Designing a Minibinder for a tRNA Ligase C-Terminal Domain

A phenylalanine on one of the target's helices offers its aromatic ring to a binder, with other hydrophobic side chains nearby and several acidic ones around the edges. The target is a bacterial His/Gly/Thr/Pro-type tRNA ligase C-terminal domain-containing protein, possibly just one domain of it, and the binder has 74 residues. All structures and binding changes here are computed predictions, not observations.

Target sequence: LGVERLFLSIVTEAYDEEELVSTDKNGNEKKETRTVMHFHPALAPYKAAVLPLVKKLTPKAEEVYDMLSKKFMVDFDEAGTIGKRYRRQDEIGTPFCITYDFDTLEKDNCVTVRDRDTMQQERVAIDDLVAYLEAKIQF

Starting binder: MSEEEAFELVDELEREVEEFERRLPELLREHSKGHGGWSESLIRRIAKAIKKYLRAHIRSLRQSVRLVFKRLRQ

Backbone model:
Amino acid sequence: LGVERLFLSIVTEAYDEEELVSTDKNGNEKKETRTVMHFHPALAPYKAAVLPLVKKLTPKAEEVYDMLSKKFMVDFDEAGTIGKRYRRQDEIGTPFCITYDFDTLEKDNCVTVRDRDTMQQERVAIDDLVAYLEAKIQF
Amino acid sequence: MSEEEAFELVDELEREVEEFERRLPELLREHSKGHGGWSESLIRRIAKAIKKYLRAHIRSLRQSVRLVFKRLRQ
């Protein structure tokens, strides 16, 4: 009984529905609802999710996934558009999504890291990913 | 503990989670009274989100079991 009440308090406090407003290519306002679990990373089932931009990049994205999985619980999500994948990870509280794109492969060996809470993105070198995540997840 | 025994424990936990999930709408309805009461639509949406979260934890735990025993075999 006490554990169930504590669990429900934690999860319902983390639960949020946010309205996102954007402009489509015709200039029209577009609204969609974002469901997100704002968990402290310690409570999230996965600390990060690795997302190949397209299926062609999956083998290379799997190398990043394998490397990170040695230290963190990491998901791999290759289904649908990147935006839909962000929404799926937001719903289960994954703090960071890591996208492997063509620039990663062809130019800079950096991935895009998206923060769940701010939705901000930045480029992080693959060699720096473990340190980046440790700094962000650390208590 | 063997790999098979570890997966059997995860399966048992999954069954307990499924039982908890069946009670979620009523548990959330009662919890909401301390927050002014929630619509049935909101309760259903929160319950769905909690189910996805719990299923993600079960999936993550199975992945952990696989990785631990893969390392032990190496």

The binder's first helix lies against target residues Glu4, Phe7, Leu8 and Thr12. Its second helix runs from the target's Tyr15 and Glu17, past Phe7, to the loop carrying Pro45 and Tyr46. Each variant is made from, and compared with, the best design so far, called the parent sequence. Mutated residues always belong to the binder, and the partners they contact belong to the target.

Arg45His replaces a second-helix arginine that forms a salt bridge with the target's Glu17. The variant is predicted to bind less well and is set aside. The binder shifts position, with His45 meeting Arg88, Glu91 and Ile92 and hydrogen bonding to Glu91. Histidine, shorter and mostly uncharged, probably cannot maintain the original ion pair.

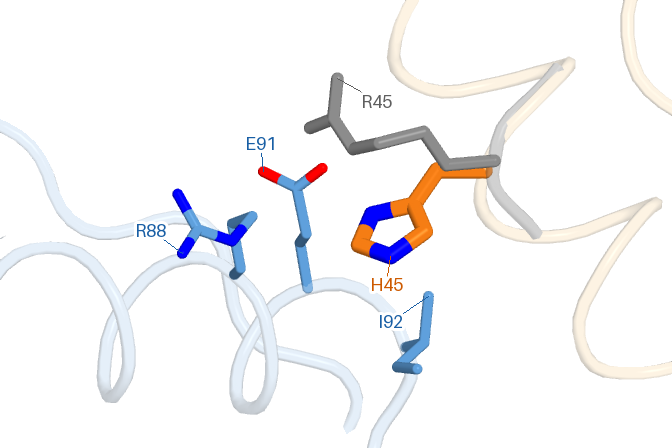
Arg45His near target Arg88, Glu91 and Ile92, with the old binder overlaid on the new pose, the old side chain gray, the new one orange and target residues blue. Dashes in these pictures mark polar contacts in a single prediction; the discussion ignores those that don't recur across predictions.

Phe20Met+Ile50Val+His57Lys changes both helices. Phe20 rests against Glu4 and Phe7, Ile50 against Phe7 and Val11, and His57 against Pro45 while hydrogen bonding to the Leu43 backbone. Predicted affinity is far lower than that of the parent sequence. No reliable placement of the binder emerges, so there are no new contacts to interpret, and no single mutation can be blamed.

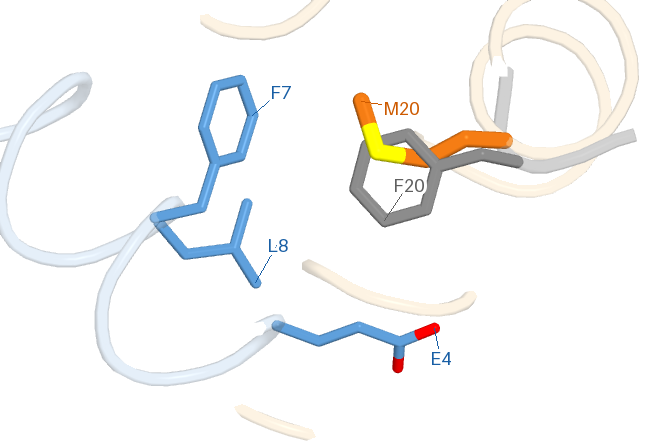
Phe20Met, overlaid on the earlier design's pose, beside target Glu4, Phe7 and Leu8.

In His31Phe+His35Gln+Ser60Ala, the original His31 contacts Leu8 and Ser9 and hydrogen bonds to Thr12, His35 grazes Glu13, and Ser60 contacts Pro45 and Tyr46, hydrogen bonding to the proline's backbone. Modelled binding worsens sharply. The binder docks differently: Phe31 meets Val11, Thr12 and Tyr15, Gln35 meets Tyr15, and Ala60 leaves the target. Phenylalanine cannot supply the hydrogen bond to Thr12, which may contribute.

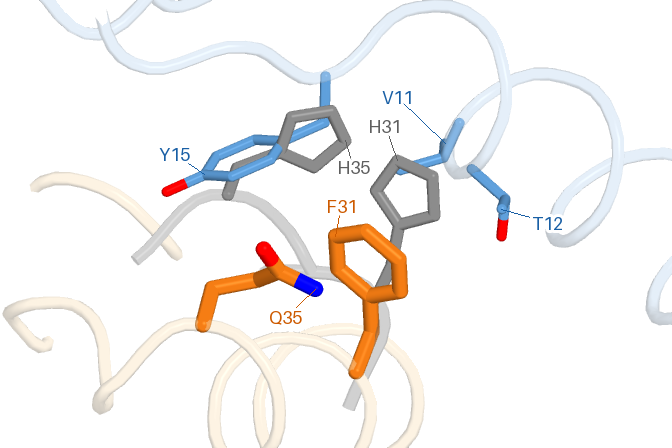
His31Phe and His35Gln near target Val11, Thr12 and Tyr15, with the old binder overlaid on the new pose.

Ala49Thr+Tyr53Trp+Gln63Glu alters the second helix. Ala49 touches Tyr15; Tyr53 lies among Phe7, Phe39 and Pro45, hydrogen bonded to the Leu43 backbone; and Gln63 touches Met73 and hydrogen bonds to Tyr65 and the Val74 backbone. This variant is expected to bind better and becomes the parent sequence.

Trp53 keeps the tyrosine's contacts, its ring NH being a suitable hydrogen bond donor, and also reaches Val11 and Ile92. Thr49 adds Thr35, Met37 and Glu91. Glu63 retains only Met73, and the binder's Leu54 loses Phe7. Fuller burial of the hydrophobic surface plausibly outweighs these losses, although the mutations are not tested separately.

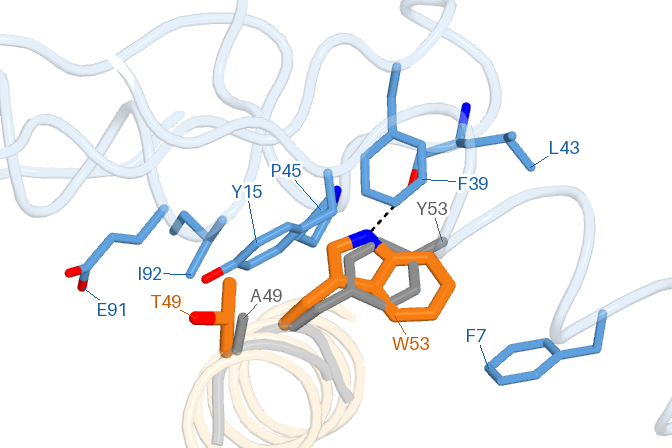
Tyr53Trp and Ala49Thr among target Phe7, Tyr15, Phe39, Leu43, Pro45, Glu91 and Ile92.

Glu16Ala removes a first-helix charge that makes no lasting contact with the target. Predicted affinity is about the same, and the parent sequence stays. Ala16 is also clear of the interface, so there is presumably little to gain or lose.

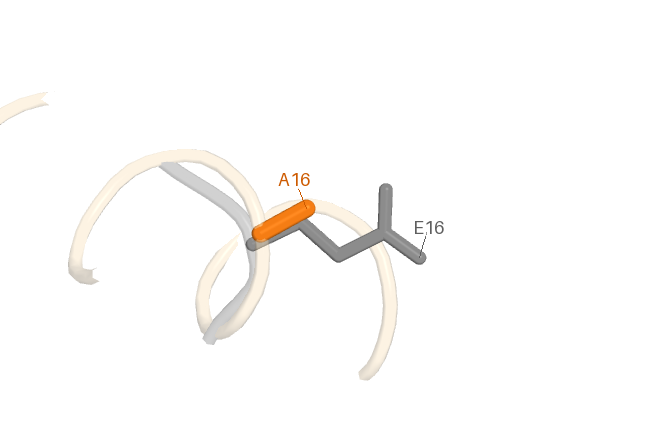
Glu16Ala, with no target residue close enough to draw.

Leu28Met+Ile46Leu+Leu67Ser involves Leu28, which brushes Leu8 and Thr12, Ile46, which leans on Tyr15, and Leu67, which is off the interface. Computed binding falls steeply. In a changed orientation, Leu46 meets Val11, Met37, Phe39 and Ile92, Met28 skims Phe7 and Leu8, and Ser67 remains unengaged. Even conservative replacements might disturb how the helices fit, but the cause is unresolved.

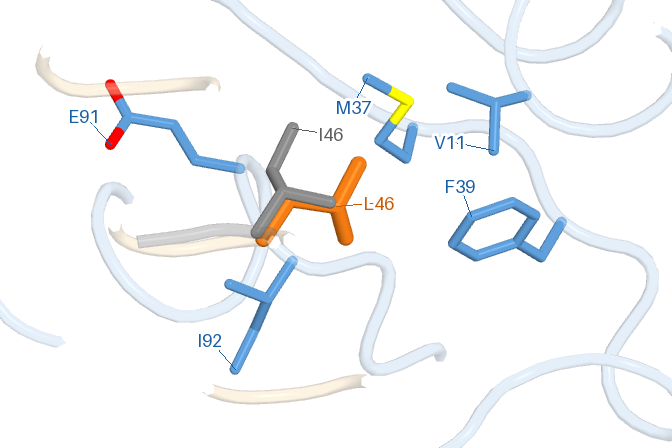
Ile46Leu near target Val11, Met37, Phe39, Glu91 and Ile92, with the old binder overlaid on the new pose.

Lys51Met changes a second-helix residue with no persistent target partner. The variant is predicted to bind more tightly, and the mutation is carried forward. Met51 has no partner either, and the neighboring Ile50 loses contact with Phe7, so the contacts do not explain the gain. An effect on the binder's own fold is possible.

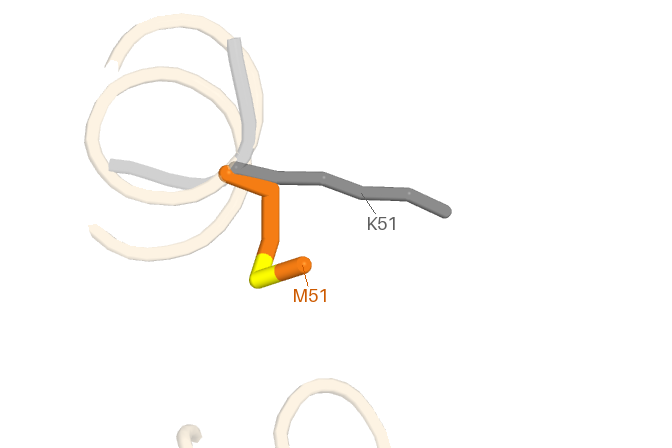
Lys51Met, with no target residue within drawing distance.

His57Arg replaces the second-helix histidine that sits against Pro45 and hydrogen bonds to the Leu43 backbone. Modelled affinity is lower than that of the parent sequence. Arg57 preserves both interactions and the binder's Ile50 regains Phe7, leaving no obvious explanation. A compact polar ring may suit this loop better than a long, flexible, charged chain.

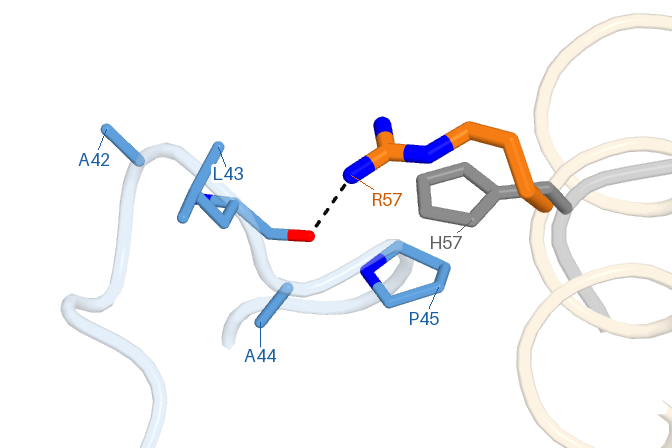
His57Arg beside target Ala42, Leu43, Ala44 and Pro45.

Leu27Tyr+Arg45Asp+Lys52Tyr changes Leu27, which contacts Glu4, and the two basic residues paired with Glu17 and Glu91. Predicted binding becomes much weaker. Tyr27 still meets Glu4 and Tyr52 lies against Glu91 and Ile92, but both salt bridges vanish, as does that of the binder's Arg23 with Glu4. Asp45 also places a negative charge near Glu17. Poorer charge complementarity is the likely cause, though each mutation's share is unknown.

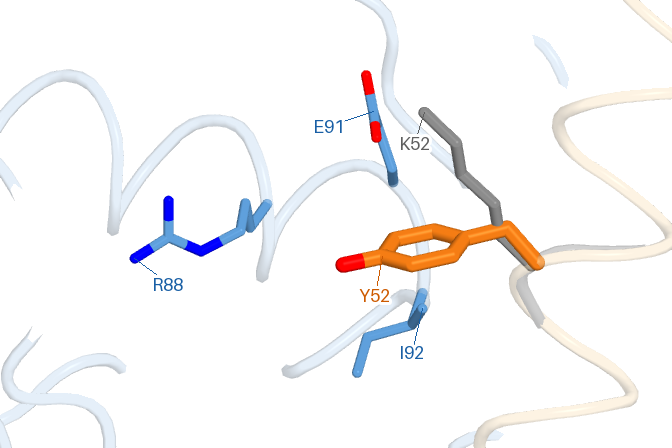
Lys52Tyr beside target Arg88, Glu91 and Ile92.

Arg45Phe substitutes an aromatic ring for the arginine paired with Glu17. This variant is expected to bind far less well. Phe45 only brushes Tyr15 and Glu17; elsewhere in the binder, Ile50 regains Phe7 and Lys52 fits less closely against Glu91. Together with the histidine and aspartate variants, this suggests that the position needs a long, positively charged side chain.

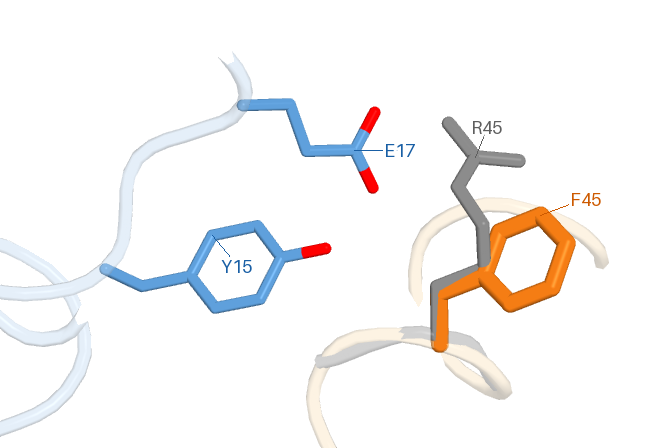
Arg45Phe beside target Tyr15 and Glu17.

Arg59Glu reverses the charge of a second-helix residue that lies against Tyr46, hydrogen bonds to it and forms a salt bridge with Asp75. Computed affinity is essentially unchanged, and the parent sequence stands. Glu59 merely grazes Tyr46, while the binder's Ile50 and Lys52 adjust as in the preceding variant. Salt bridges evidently differ in value, and this one may be too exposed to water to contribute much.

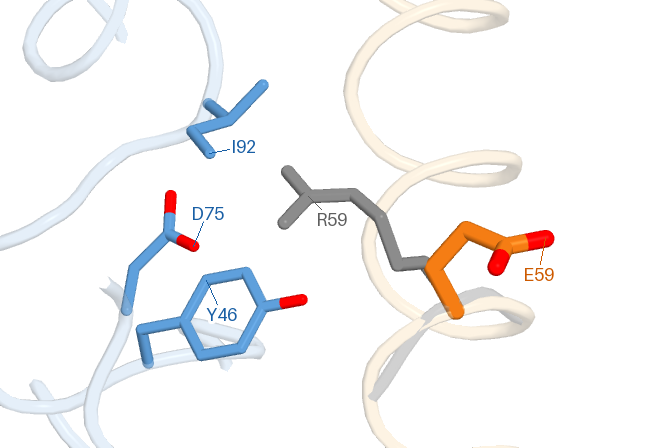
Arg59Glu near target Tyr46, Asp75 and Ile92.

In Leu27Arg+His31Gln+Ile50Trp, the outgoing Leu27 touches Glu4, His31 spans Leu8, Ser9 and Thr12, and Ile50 touches Val11. Modelled binding worsens greatly. The binder is repositioned, with Trp50 against Phe7, Ile10, Phe39 and Pro45. Arg27 reaches Leu8 and pairs with Glu4, while Gln31 keeps only the hydrogen bond to Thr12. A second tryptophan may crowd the surface used by the binder's Trp53, but its effect is not isolated.

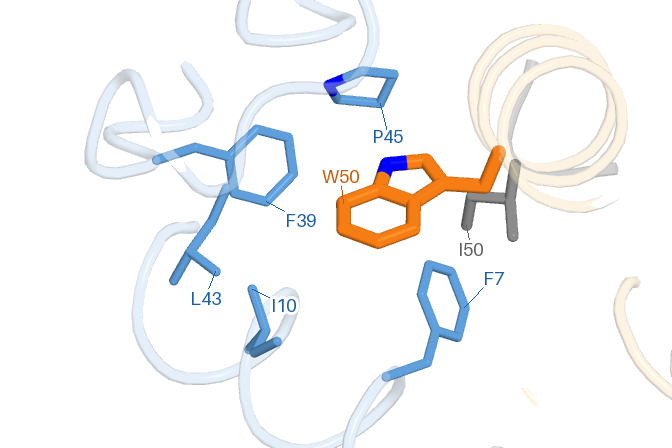
Ile50Trp near target Phe7, Ile10, Phe39, Leu43 and Pro45, with the old binder overlaid on the new pose.

Leu13Ala+Arg44Gln+Ser64Asn changes two residues away from the interface and Ser64, which just reaches Met73. The variant is predicted to bind about equally and is not retained. Ala13 and Gln44 stay clear of the target, and Asn64 makes a firmer contact with Met73, apparently too peripheral to matter much.

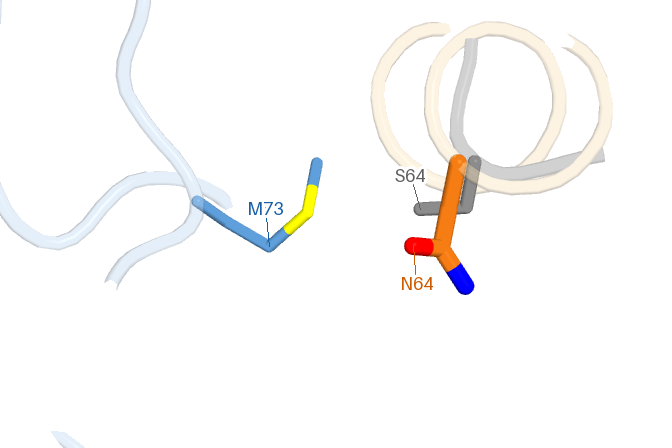
Ser64Asn beside target Met73.

Arg23Glu+Ile50Val+Ser60Ala affects the salt bridge from Arg23 to Glu4, the contact of Ile50 with Val11, and the contacts and hydrogen bonds of Ser60 with Pro45 and Tyr46. Predicted affinity is higher, making this the new parent sequence. Glu23 disengages, Val50 touches both Phe7 and Val11, and Ala60 rests against Pro45 and Tyr46 without hydrogen bonding. The binder's Leu27 also gains Leu8.

Smaller side chains may let the helices settle more snugly. Ile50Val and Ser60Ala each appeared earlier in a poorly ranked combination, with different companions and before Trp53 was present, so a group's outcome is not a verdict on each member.

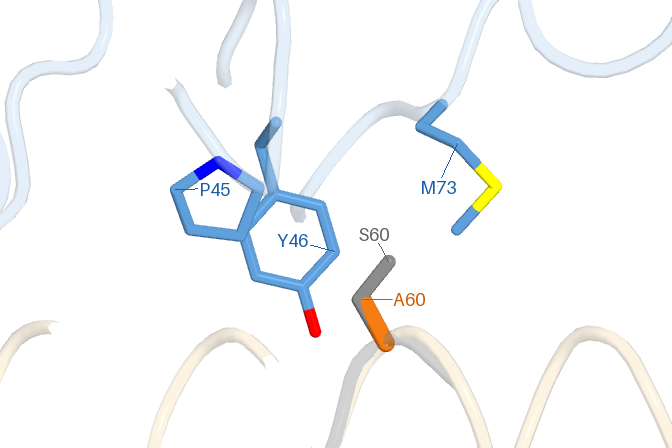
Ser60Ala near target Pro45, Tyr46 and Met73.

Leu28Tyr+His31Asn+Leu54Lys replaces Leu28, lightly touching Leu8 and Thr12, His31, which contacts Leu8, Ser9 and Thr12, and Leu54, which is back against Phe7. Computed binding weakens. Tyr28 meets Leu8 and Val11, Asn31 keeps Leu8 and the Thr12 hydrogen bond, and Lys54 turns to pair with Glu4. Meanwhile the binder's Phe20 trades Phe7 for Glu4, Val50 loses Phe7 and Trp53 loses Val11. The new ion pair probably cannot repay the lost hydrophobic cover.

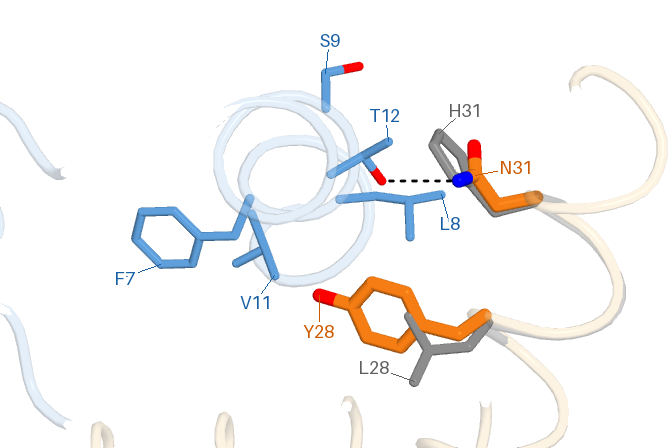
His31Asn and Leu28Tyr near target Phe7, Leu8, Ser9, Val11 and Thr12.

Leu27Phe+Trp53Met+His57Phe changes Leu27, lying against Glu4 and Leu8, and the two residues that hydrogen bond to the Leu43 backbone, including the tryptophan amid the hydrophobic patch. The variant is expected to bind far worse. Phe27 touches only Leu8, Met53 keeps Phe7, Phe39 and Pro45 but loses Val11 and Ile92, and Phe57 meets Ala44 and Pro45. Neither Met53 nor Phe57 has a side-chain donor for Leu43, which, with the thinner packing, plausibly explains the loss.

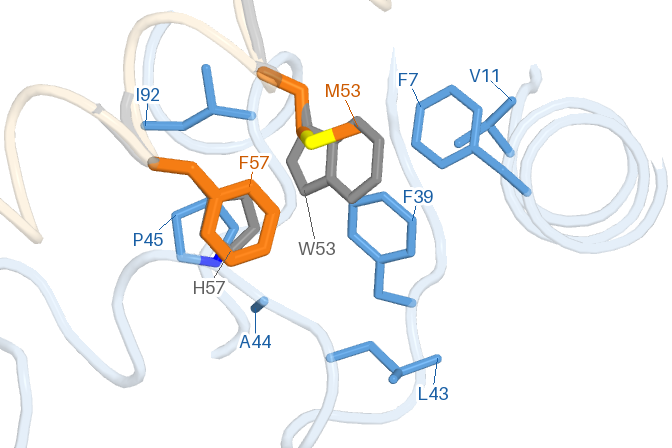
Trp53Met and His57Phe among target Phe7, Val11, Phe39, Leu43, Ala44, Pro45 and Ile92.

The best design overall therefore carries Arg23Glu+Ala49Thr+Ile50Val+Lys51Met+Tyr53Trp+Ser60Ala+Gln63Glu. It is predicted to bind far better than the starting binder, with a confidently modelled interface.

Final binder: MSEEEAFELVDELEREVEEFERELPELLREHSKGHGGWSESLIRRIAKTVMKWLRAHIRALRESVRLVFKRLRQ

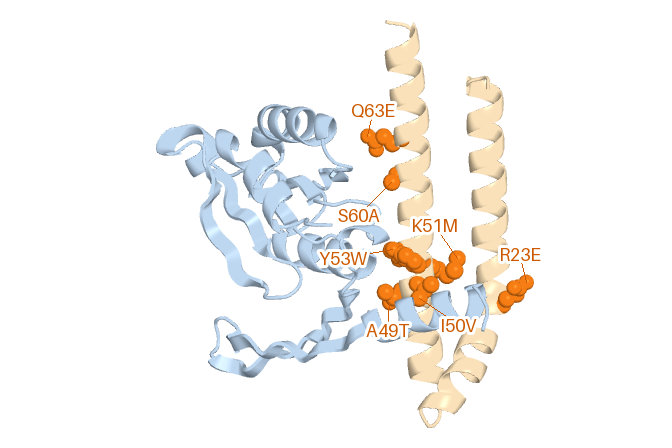
The final complex, with the target pale blue, the binder pale orange and side chains that differ from the start as orange spheres.

For this target, the predictions favor close hydrophobic packing over its Phe7, Val11, Phe39, Pro45 and Ile92. The binder supplies this with a large aromatic hydrogen bond donor, Trp53, supported by nonpolar Phe20, Val50 and Leu54. Compact residues flank it: Thr49 toward the target's Tyr15 and Met37, and Ala56 and Ala60 against its Pro45 loop.

The favored polar contacts are specific. Binder Trp53 and His57 hydrogen bond to the target's Leu43 backbone, His31 to Thr12, and Arg45 pairs with Glu17. The pairing of binder Lys52 with target Glu91 is also retained, though never tested alone, whereas the salt bridges from binder positions 23 and 59 appear dispensable.

The predictions argue most directly against replacing the binder's Arg45 or putting arginine at position 57. Combined mutations also suggest avoiding great bulk at binder position 50, charge at 54, replacement of His31, and side chains at 53 and 57 that cannot hydrogen bond to the target's backbone.